Designing a minibinder against a Rieske protein

The target is the Rieske 2Fe-2S domain-containing protein from Sulfuracidifex metallicus.

Target sequence: MSHPKVIKVKGFSVITLEKNDKIYAWYSGCPHKRRPLDEAEIDGDTVICPFHGAVFSLITGDMLKPPQSKTPCEGCKLIRVNLEGEPTFEIDPFPVSLPHRK

Starting binder: MSIEEFEKMIFKSEDELMYMALMMIAEIAGDPGLSMAEKRERINRVLRIYEKHLDRIEAMQAQ

This is the structural model for those sequences.
Amino acid sequence: MSHPKVIKVKGFSVITLEKNDKIYAWYSGCPHKRRPLDEAEIDGDTVICPFHGAVFSLITGDMLKPPQSKTPCEGCKLIRVNLEGEPTFEIDPFPVSLPHRK
Amino acid sequence: MSIEEFEKMIFKSEDELMYMALMMIAEIAGDPGLSMAEKRERINRVLRIYEKHLDRIEAMQAQ
């Protein structure tokens, strides 16, 4: 049940994790340098950015290990996606929708 | 990067455009120097320009 997978949703990729009858969905873009996570290594409930080794929780979106880079990633967090209805990105302080073409 | 610079960029794919738009929106949303109204106004500007870029990508791919 906790096996994460990458899916395409209307032109963007989402990493999904189903755990305890809840679905966690995250935009598949690393907050550090905006690199894709589509092919990133997944280890349990975490995803590892292949570019500088930052590690993020697929439960909370929080950064668990910082990148090995000169550019710090303070406060970096995966962007949660709400997939109920039109996809929205849960960006604090308010969520946004990015329209897309088919 | 400024919103004016974003408007002038060229994007080859919706994925590239979406990465940039989300980055800008996150920076605006997290800026403690902006009021909520200023954040909404700037994010709405980014979204309008995002739509413009979608049209441009579509036009290039129709070639």

All structures and binding outcomes described here are predicted by computation, not measured in a laboratory.

1. What does E27->D do in the second helix of the starting binder? Result: The substitution is predicted to be neutral. Neither glutamate nor the shorter aspartate keeps a steady contact with the target, and the charge is unchanged, which probably explains the lack of effect. The starting design remains the baseline, the best design so far, on which the next trial is built.

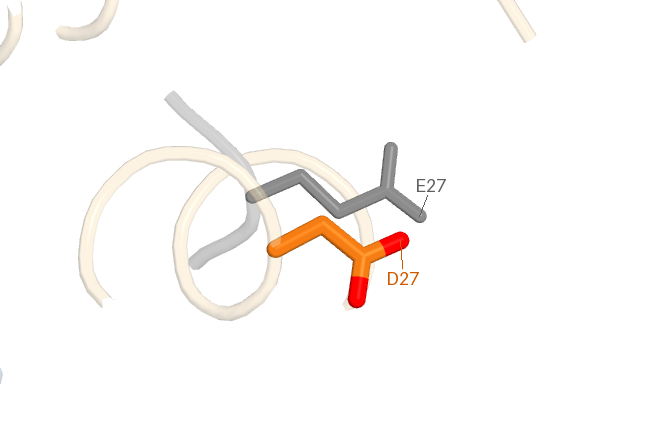
Binder substitution E27->D, with the old side chain gray and the new one orange; target residues, blue in close-ups, are too distant to appear here. In every panel, a dashed line is a polar contact in that particular model; some don't hold up in repeat predictions, and the text doesn't count them.

2. How does G33->N, in a binder loop, compare with the baseline? Result: It ranks about the same. This position does not engage the target as either glycine or asparagine, so the added amide apparently finds no partner. The baseline keeps G33.

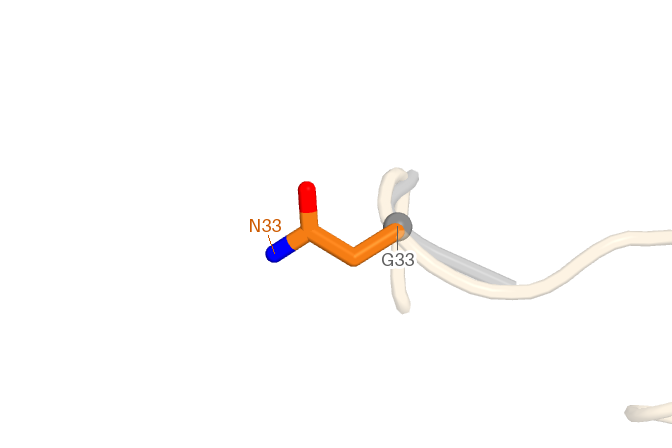
G33->N, with the old binder laid onto the new pose and no target residue near enough to draw.

3. What happens with M18->Q/I25->M/G30->R, all in the second helix? Result: The combination ranks higher and becomes the baseline. Binder Q18 still packs against target F12 but gives up methionine's contacts with target Y27 and L98, while M25 covers target I91 and V96 as isoleucine does. Where glycine has no lasting contact, R30 hydrogen-bonds to the backbone of target P31 and rests on C76. Elsewhere, binder Y19 gains a hydrogen bond to the backbone of target R35, A29 meets target D92 and L47 meets target V96, while E51 loses its salt bridge to target R101. Arginine's reach plausibly helps, but this trial cannot apportion the credit.

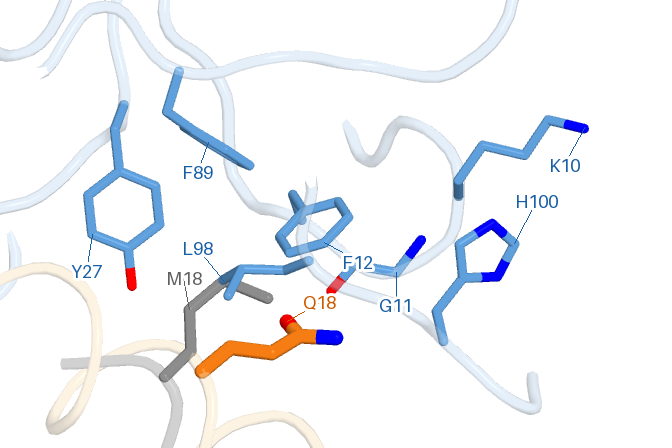
M18->Q among target residues including F12, Y27, L98 and H100.

4. How does the binder respond to M24->L/E51->Y? Result: The pair is disfavored by the calculation and is dropped. Binder M24 only grazes target R34, and leucine has no steady contact. In the third helix, Y51 lies against target P99 just as glutamate does, while binder E14 loses its packing on target H100. Removing a negative charge near target R101 may matter, but the contacts do not single out a cause.

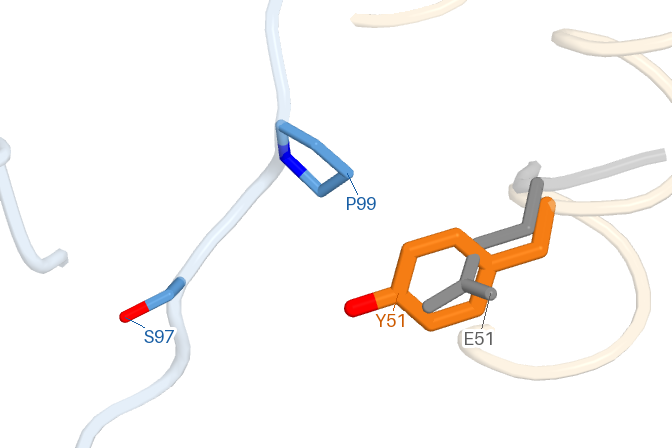
E51->Y beside target S97 and P99.

5. What is the effect of Y50->F in the third helix? Result: It is predicted to be severely damaging. Binder Y50 packs against target L98 and P99 and hydrogen-bonds to the P99 backbone. With phenylalanine, the binder cannot be placed reliably on the target. Since only the hydroxyl is removed, that hydrogen bond appears to be a key anchor, and Y50 stays.

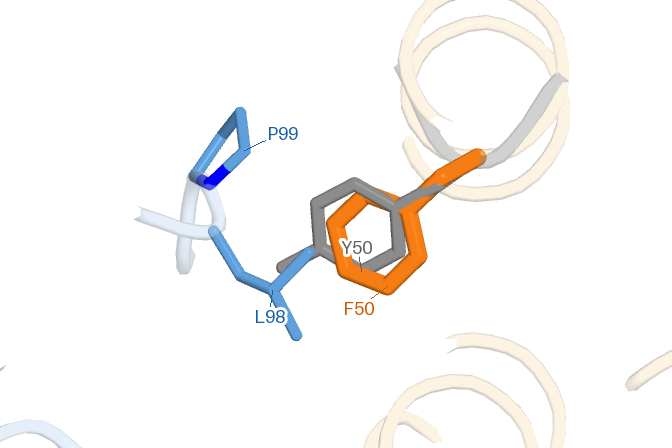
Y50->F next to target L98 and P99.

6. Where does E14->Q, in the second helix, rank? Result: It ranks higher, and Q14 joins the baseline. Both residues hydrogen-bond to the backbone of target R101 and lie against H100, but glutamine packs against target R101 in place of K102. A neutral amide can donate as well as accept hydrogen bonds and is cheaper to shield from water than a carboxylate, which may suit this stretch of backbone.

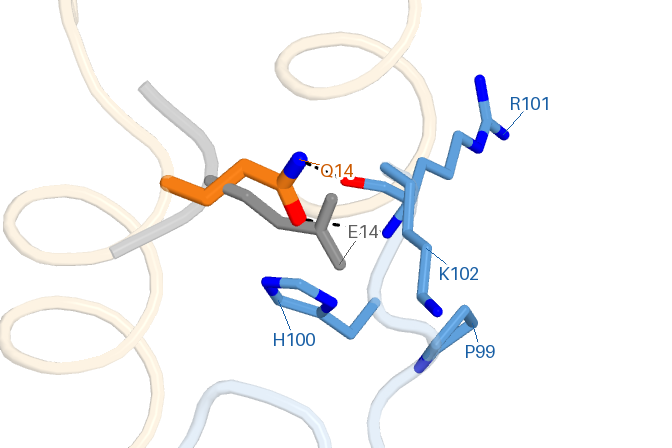
E14->Q with target P99, H100, R101 and K102.

7. What comes of Y19->F/L22->I in the second helix? Result: Together they are predicted to be neutral, so the baseline stands. Binder F19 keeps tyrosine's packing on target Y27, R34, R35 and P36, but loses the contact with target G29 and the hydrogen bonds to target Y27, C30, R34 and R35. Binder I22 retains leucine's contacts with target Y27, F89 and L98 and adds F12. The two effects could both be small, or they could cancel.

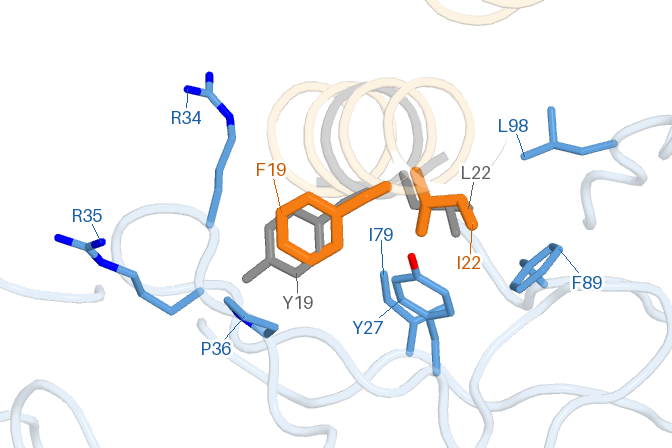
Y19->F/L22->I with target residues including Y27, R34, P36, F89 and L98.

8. How does Y19->F/M25->I/R30->G fare? Result: This set is computed to be unfavorable and is not kept. Binder F19 again holds most of its packing without tyrosine's hydrogen bonds. I25 touches target I91 but lacks methionine's contacts with V96 and L98. G30 only brushes target E74 and G75, whereas arginine lies against G75 and C76, and binder A29 parts from target D92. Shortening two long side chains is a plausible cause, though three changes are mixed here.

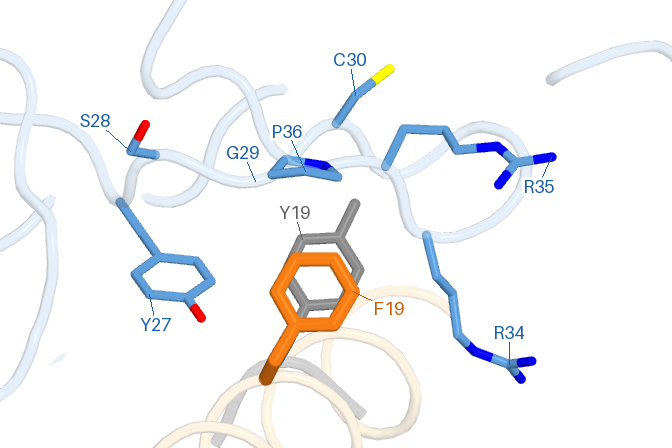
Y19->F with target residues including Y27, C30, R34 and R35.

9. What does Y19->F do alone? Result: It is predicted to be beneficial, and F19 enters the baseline. The ring stays against target Y27, R34, R35 and P36, and the residue's backbone keeps its hydrogen bond to target Y27. The contact with target G29 and the hydrogen bonds to the backbone of target C30, R34 and R35 disappear, so the contacts do not readily explain the gain. Perhaps those bonds fail to repay the cost of burying a hydroxyl. The comparison suggests that the accompanying substitutions in trials 7 and 8 offset a useful change.

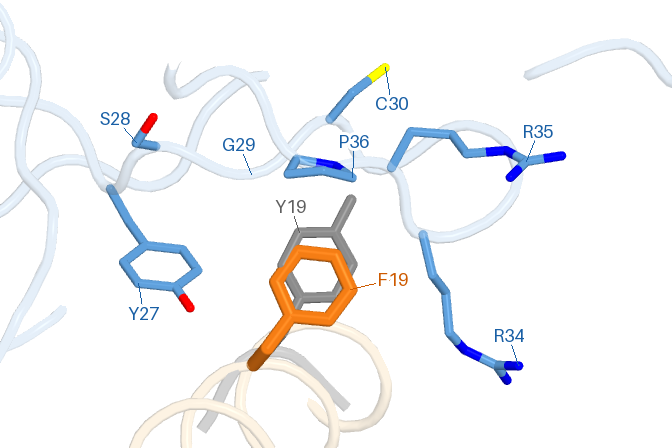
Y19->F beside target Y27 to C30 and R34 to P36.

10. What follows from A26->V/R30->V in the second helix? Result: The design ranks far lower and is set aside. Binder V26 touches target I79, as alanine does. V30 loses arginine's hydrogen bond to the target P31 backbone and its packing on C76, and merely skims target E74 and G75. Binder M23 also loses target G29, and M25 loses target I91. Valine is a poorer helix former than either original residue and may crowd position 26, but the two effects are not separated.

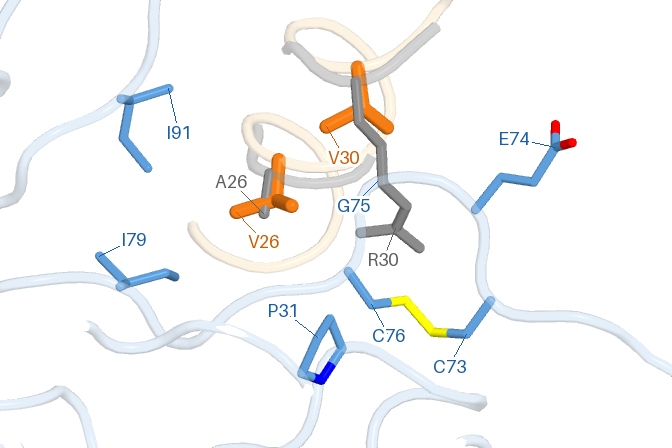
A26->V/R30->V near target residues including P31, G75, C76 and I79.

11. How is A29->L/L47->V/D55->N judged? Result: The calculation strongly disfavors it, leaving the baseline unchanged. In the baseline, binder A29 sits against target D92, L47 packs against target V96, and D55 forms a salt bridge with target R101. The variant has no dependable bound arrangement. Crowding at 29, shorter reach at 47 and lost charge at 55 are all possible reasons.

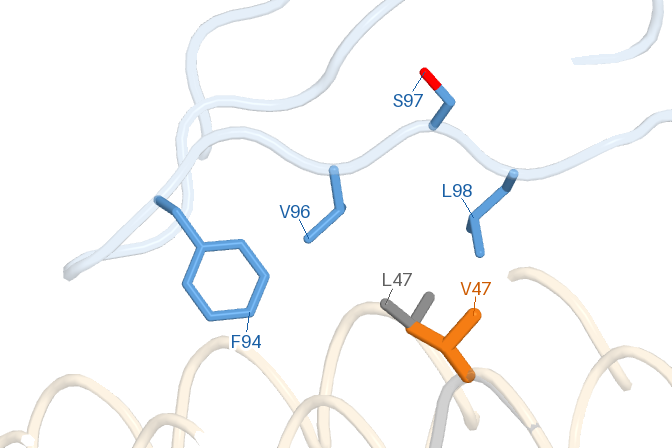
L47->V laid onto the baseline pose, with target F94, V96, S97 and L98.

12. What does A26->F/R30->A/E58->K bring? Result: It is predicted to be highly deleterious and is discarded. The modelled complex is too uncertain to show new contacts. A large ring replaces the small binder A26 facing target I79, alanine lacks the reach of R30 toward target P31 and C76, and lysine reverses the charge of E58, a salt-bridge partner of target R101. Any of these could contribute.

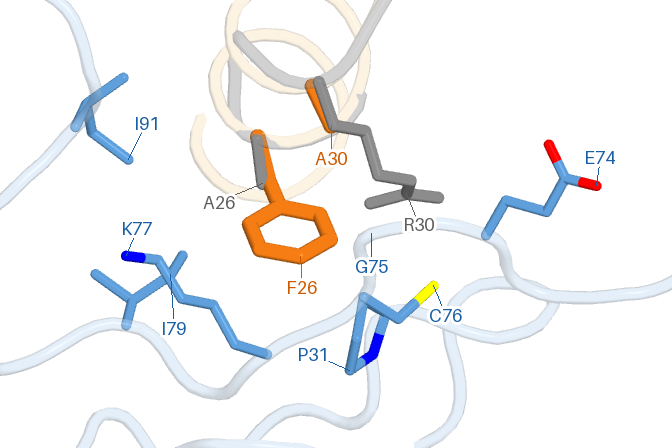
A26->F/R30->A laid onto the baseline pose, with target residues including P31, C76, I79 and I91.

13. Where does F19->Q/D55->W place the design? Result: It ranks far lower than the baseline, which keeps F19 and D55. The substitutions remove both the ring lying on target Y27, R34, R35 and P36 and an acid paired with target R101, and no trustworthy placement emerges. Disturbing two separate patches probably explains the drop, though each one's share is unknown.

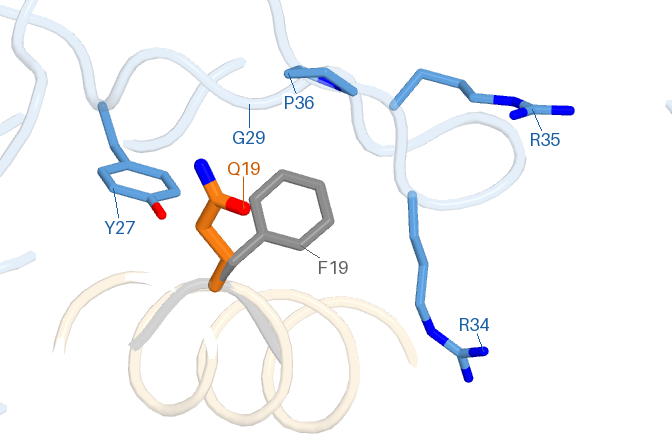
F19->Q laid onto the baseline pose, with target Y27, G29, R34, R35 and P36.

14. What is the effect of M25->I by itself? Result: The substitution is computed to be unfavorable, so M25 stays. Methionine spans target I91, V96 and L98, whereas isoleucine reaches only I91, and binder A29 loses its contact with target D92. A long, flexible side chain seems to fit this spread-out hydrophobic patch better than a short, branched one. This supports a role for position 25 in trials 3 and 8.

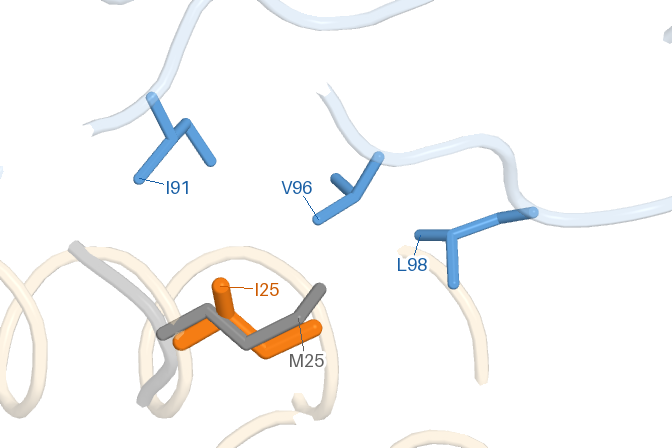
M25->I with target I91, V96 and L98.

15. How does R30->D compare? Result: It ranks lower, and the baseline retains R30. Arginine hydrogen-bonds to the backbone of target P31 and packs against C76, while aspartate only just reaches target G75. Binder E58 gains packing on target R101, evidently without compensating. Aspartate is short and cannot donate a side-chain hydrogen bond to a backbone carbonyl. Glycine, valine and alanine share these limits, consistent with the earlier trials at this position.

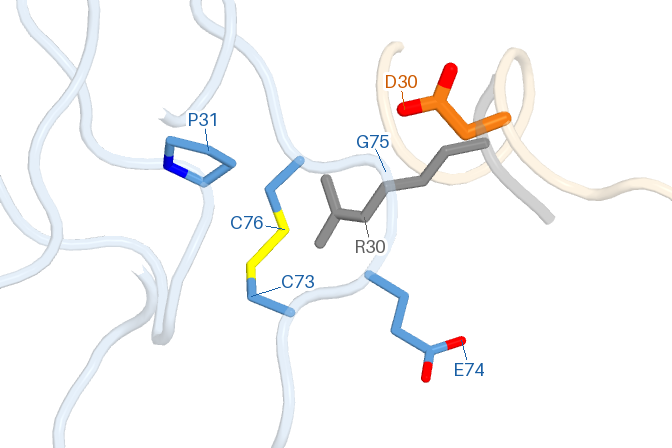
R30->D with target P31 and C73 to C76.

16. What happens with M23->E in the second helix? Result: This change is predicted to be damaging and is not adopted. Methionine lies against target Y27, G29 and R34, while glutamate contacts target P31 and R34. Binder F19 picks up target G29 and R30 picks up target G75, but M25 loses target I91, and binder E27 loses the salt bridge it makes with target R34 in this baseline. The new acid may compete with E27 while giving up useful nonpolar packing.

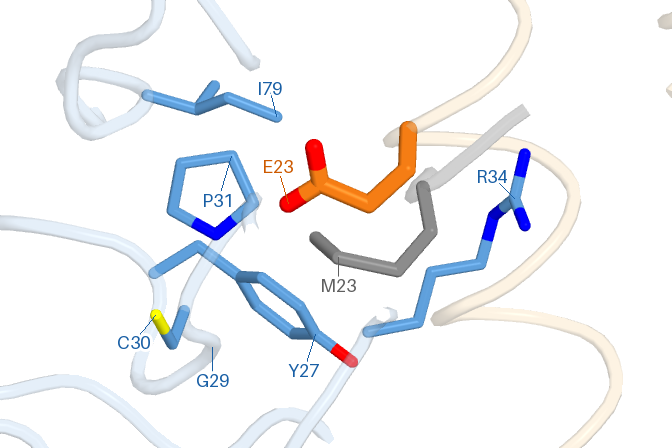
M23->E among target residues including Y27, G29, P31 and R34.

17. How does E27->G/Y50->I/E51->F turn out? Result: It is strongly disfavored by the calculation, and the baseline holds. The variant cannot be positioned with confidence. It gives up the acids that pair binder E27 with target R34 and E51 with target R101, along with the Y50 hydroxyl that bonds to target P99. Trial 5 suggests that losing Y50 could be enough, although the other substitutions may add to the damage.

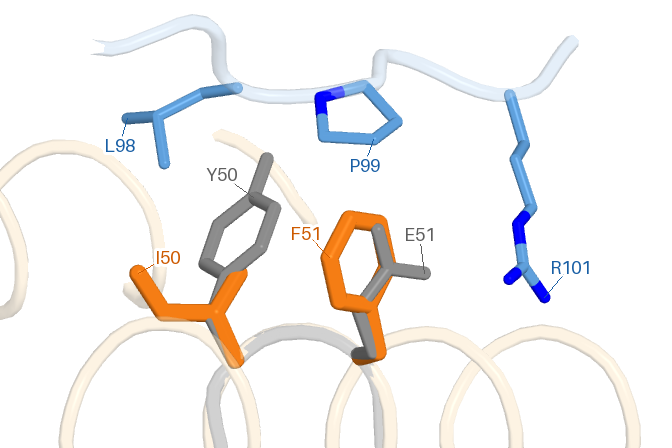
Y50->I/E51->F laid onto the baseline pose, with target L98, P99 and R101.

18. What does R40->L do in the third helix? Result: The variant ranks far lower, so R40 is retained. Arginine packs against target F94, and with leucine the binding mode becomes uncertain. That contact alone does not clearly explain so large a drop. Arginine's length and its cationic group may suit the aromatic ring, or the residue may support the binder's own fold.

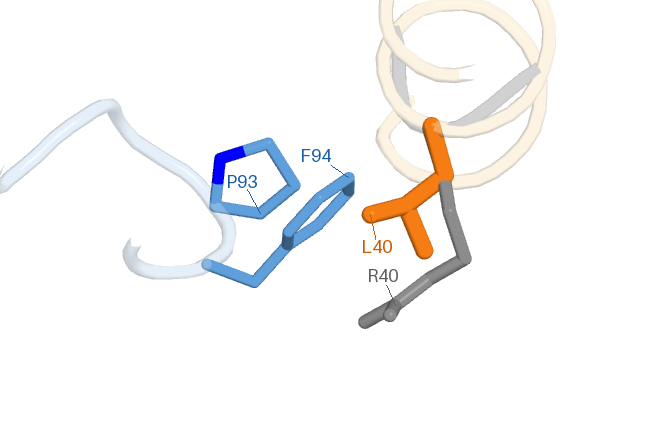
R40->L laid onto the baseline pose, with target P93 and F94.

19. What is the outcome of M1->Q/A29->G? Result: The pair is predicted to be advantageous and is carried into the baseline. At the binder's N terminus, Q1 packs against target R34, which methionine only grazes. In the second helix, binder G29 keeps just a trace of alanine's contact with target D92. A polar neighbor for R34 or extra room beside D92 could account for the gain, but neither substitution is tested alone.

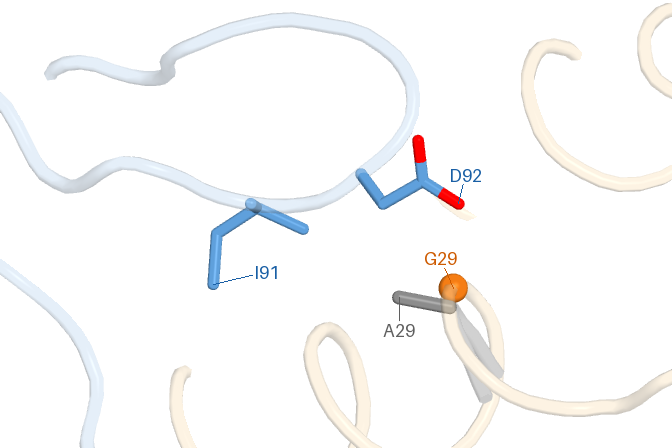
A29->G beside target I91 and D92.

The best design overall comes from trial 19. It carries M1->Q/E14->Q/M18->Q/Y19->F/I25->M/A29->G/G30->R, ranks far higher than the start, and has a confidently predicted interface.

Final binder: QSIEEFEKMIFKSQDELQFMALMMMAEIGRDPGLSMAEKRERINRVLRIYEKHLDRIEAMQAQ

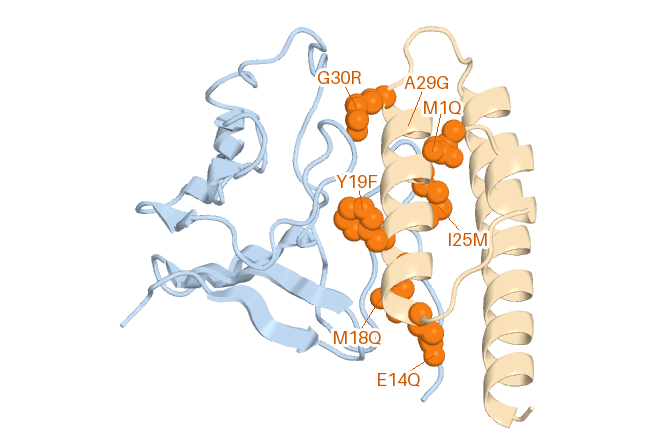
The final complex, with the target pale blue, the binder pale orange and side chains that differ from the start as orange spheres.

The predictions favor a binder whose second helix lays nonpolar side chains across the target: F19 on target Y27 and R34 to P36, L22 on target Y27, F89 and L98, M23 on target Y27, G29 and R34, and M25 on target I91, V96 and L98. Single substitutions support phenylalanine over tyrosine at 19, methionine over glutamate at 23, and methionine over isoleucine at 25.

Around that core, they favor side chains that hydrogen-bond to the target's loop backbone: a neutral amide at binder 14 for target R101, a long arginine at 30 for target P31, and especially tyrosine at 50 for target P99. Arginine at 40, against target F94, is also strongly preferred to leucine. In the final model, binder E27 pairs with target R34, and binder E51, D55 and E58 pair with target R101, though these last three acids are changed only alongside other residues.

The calculations argue against removing the hydroxyl of binder Y50, shortening the side chains at 25, 30 or 40, and placing an acid at 23. Less certainly, because the evidence comes from combined substitutions, they also disfavor added bulk at binder 26 or 29, loss of the ring at 19, and removal of the acids facing target R101.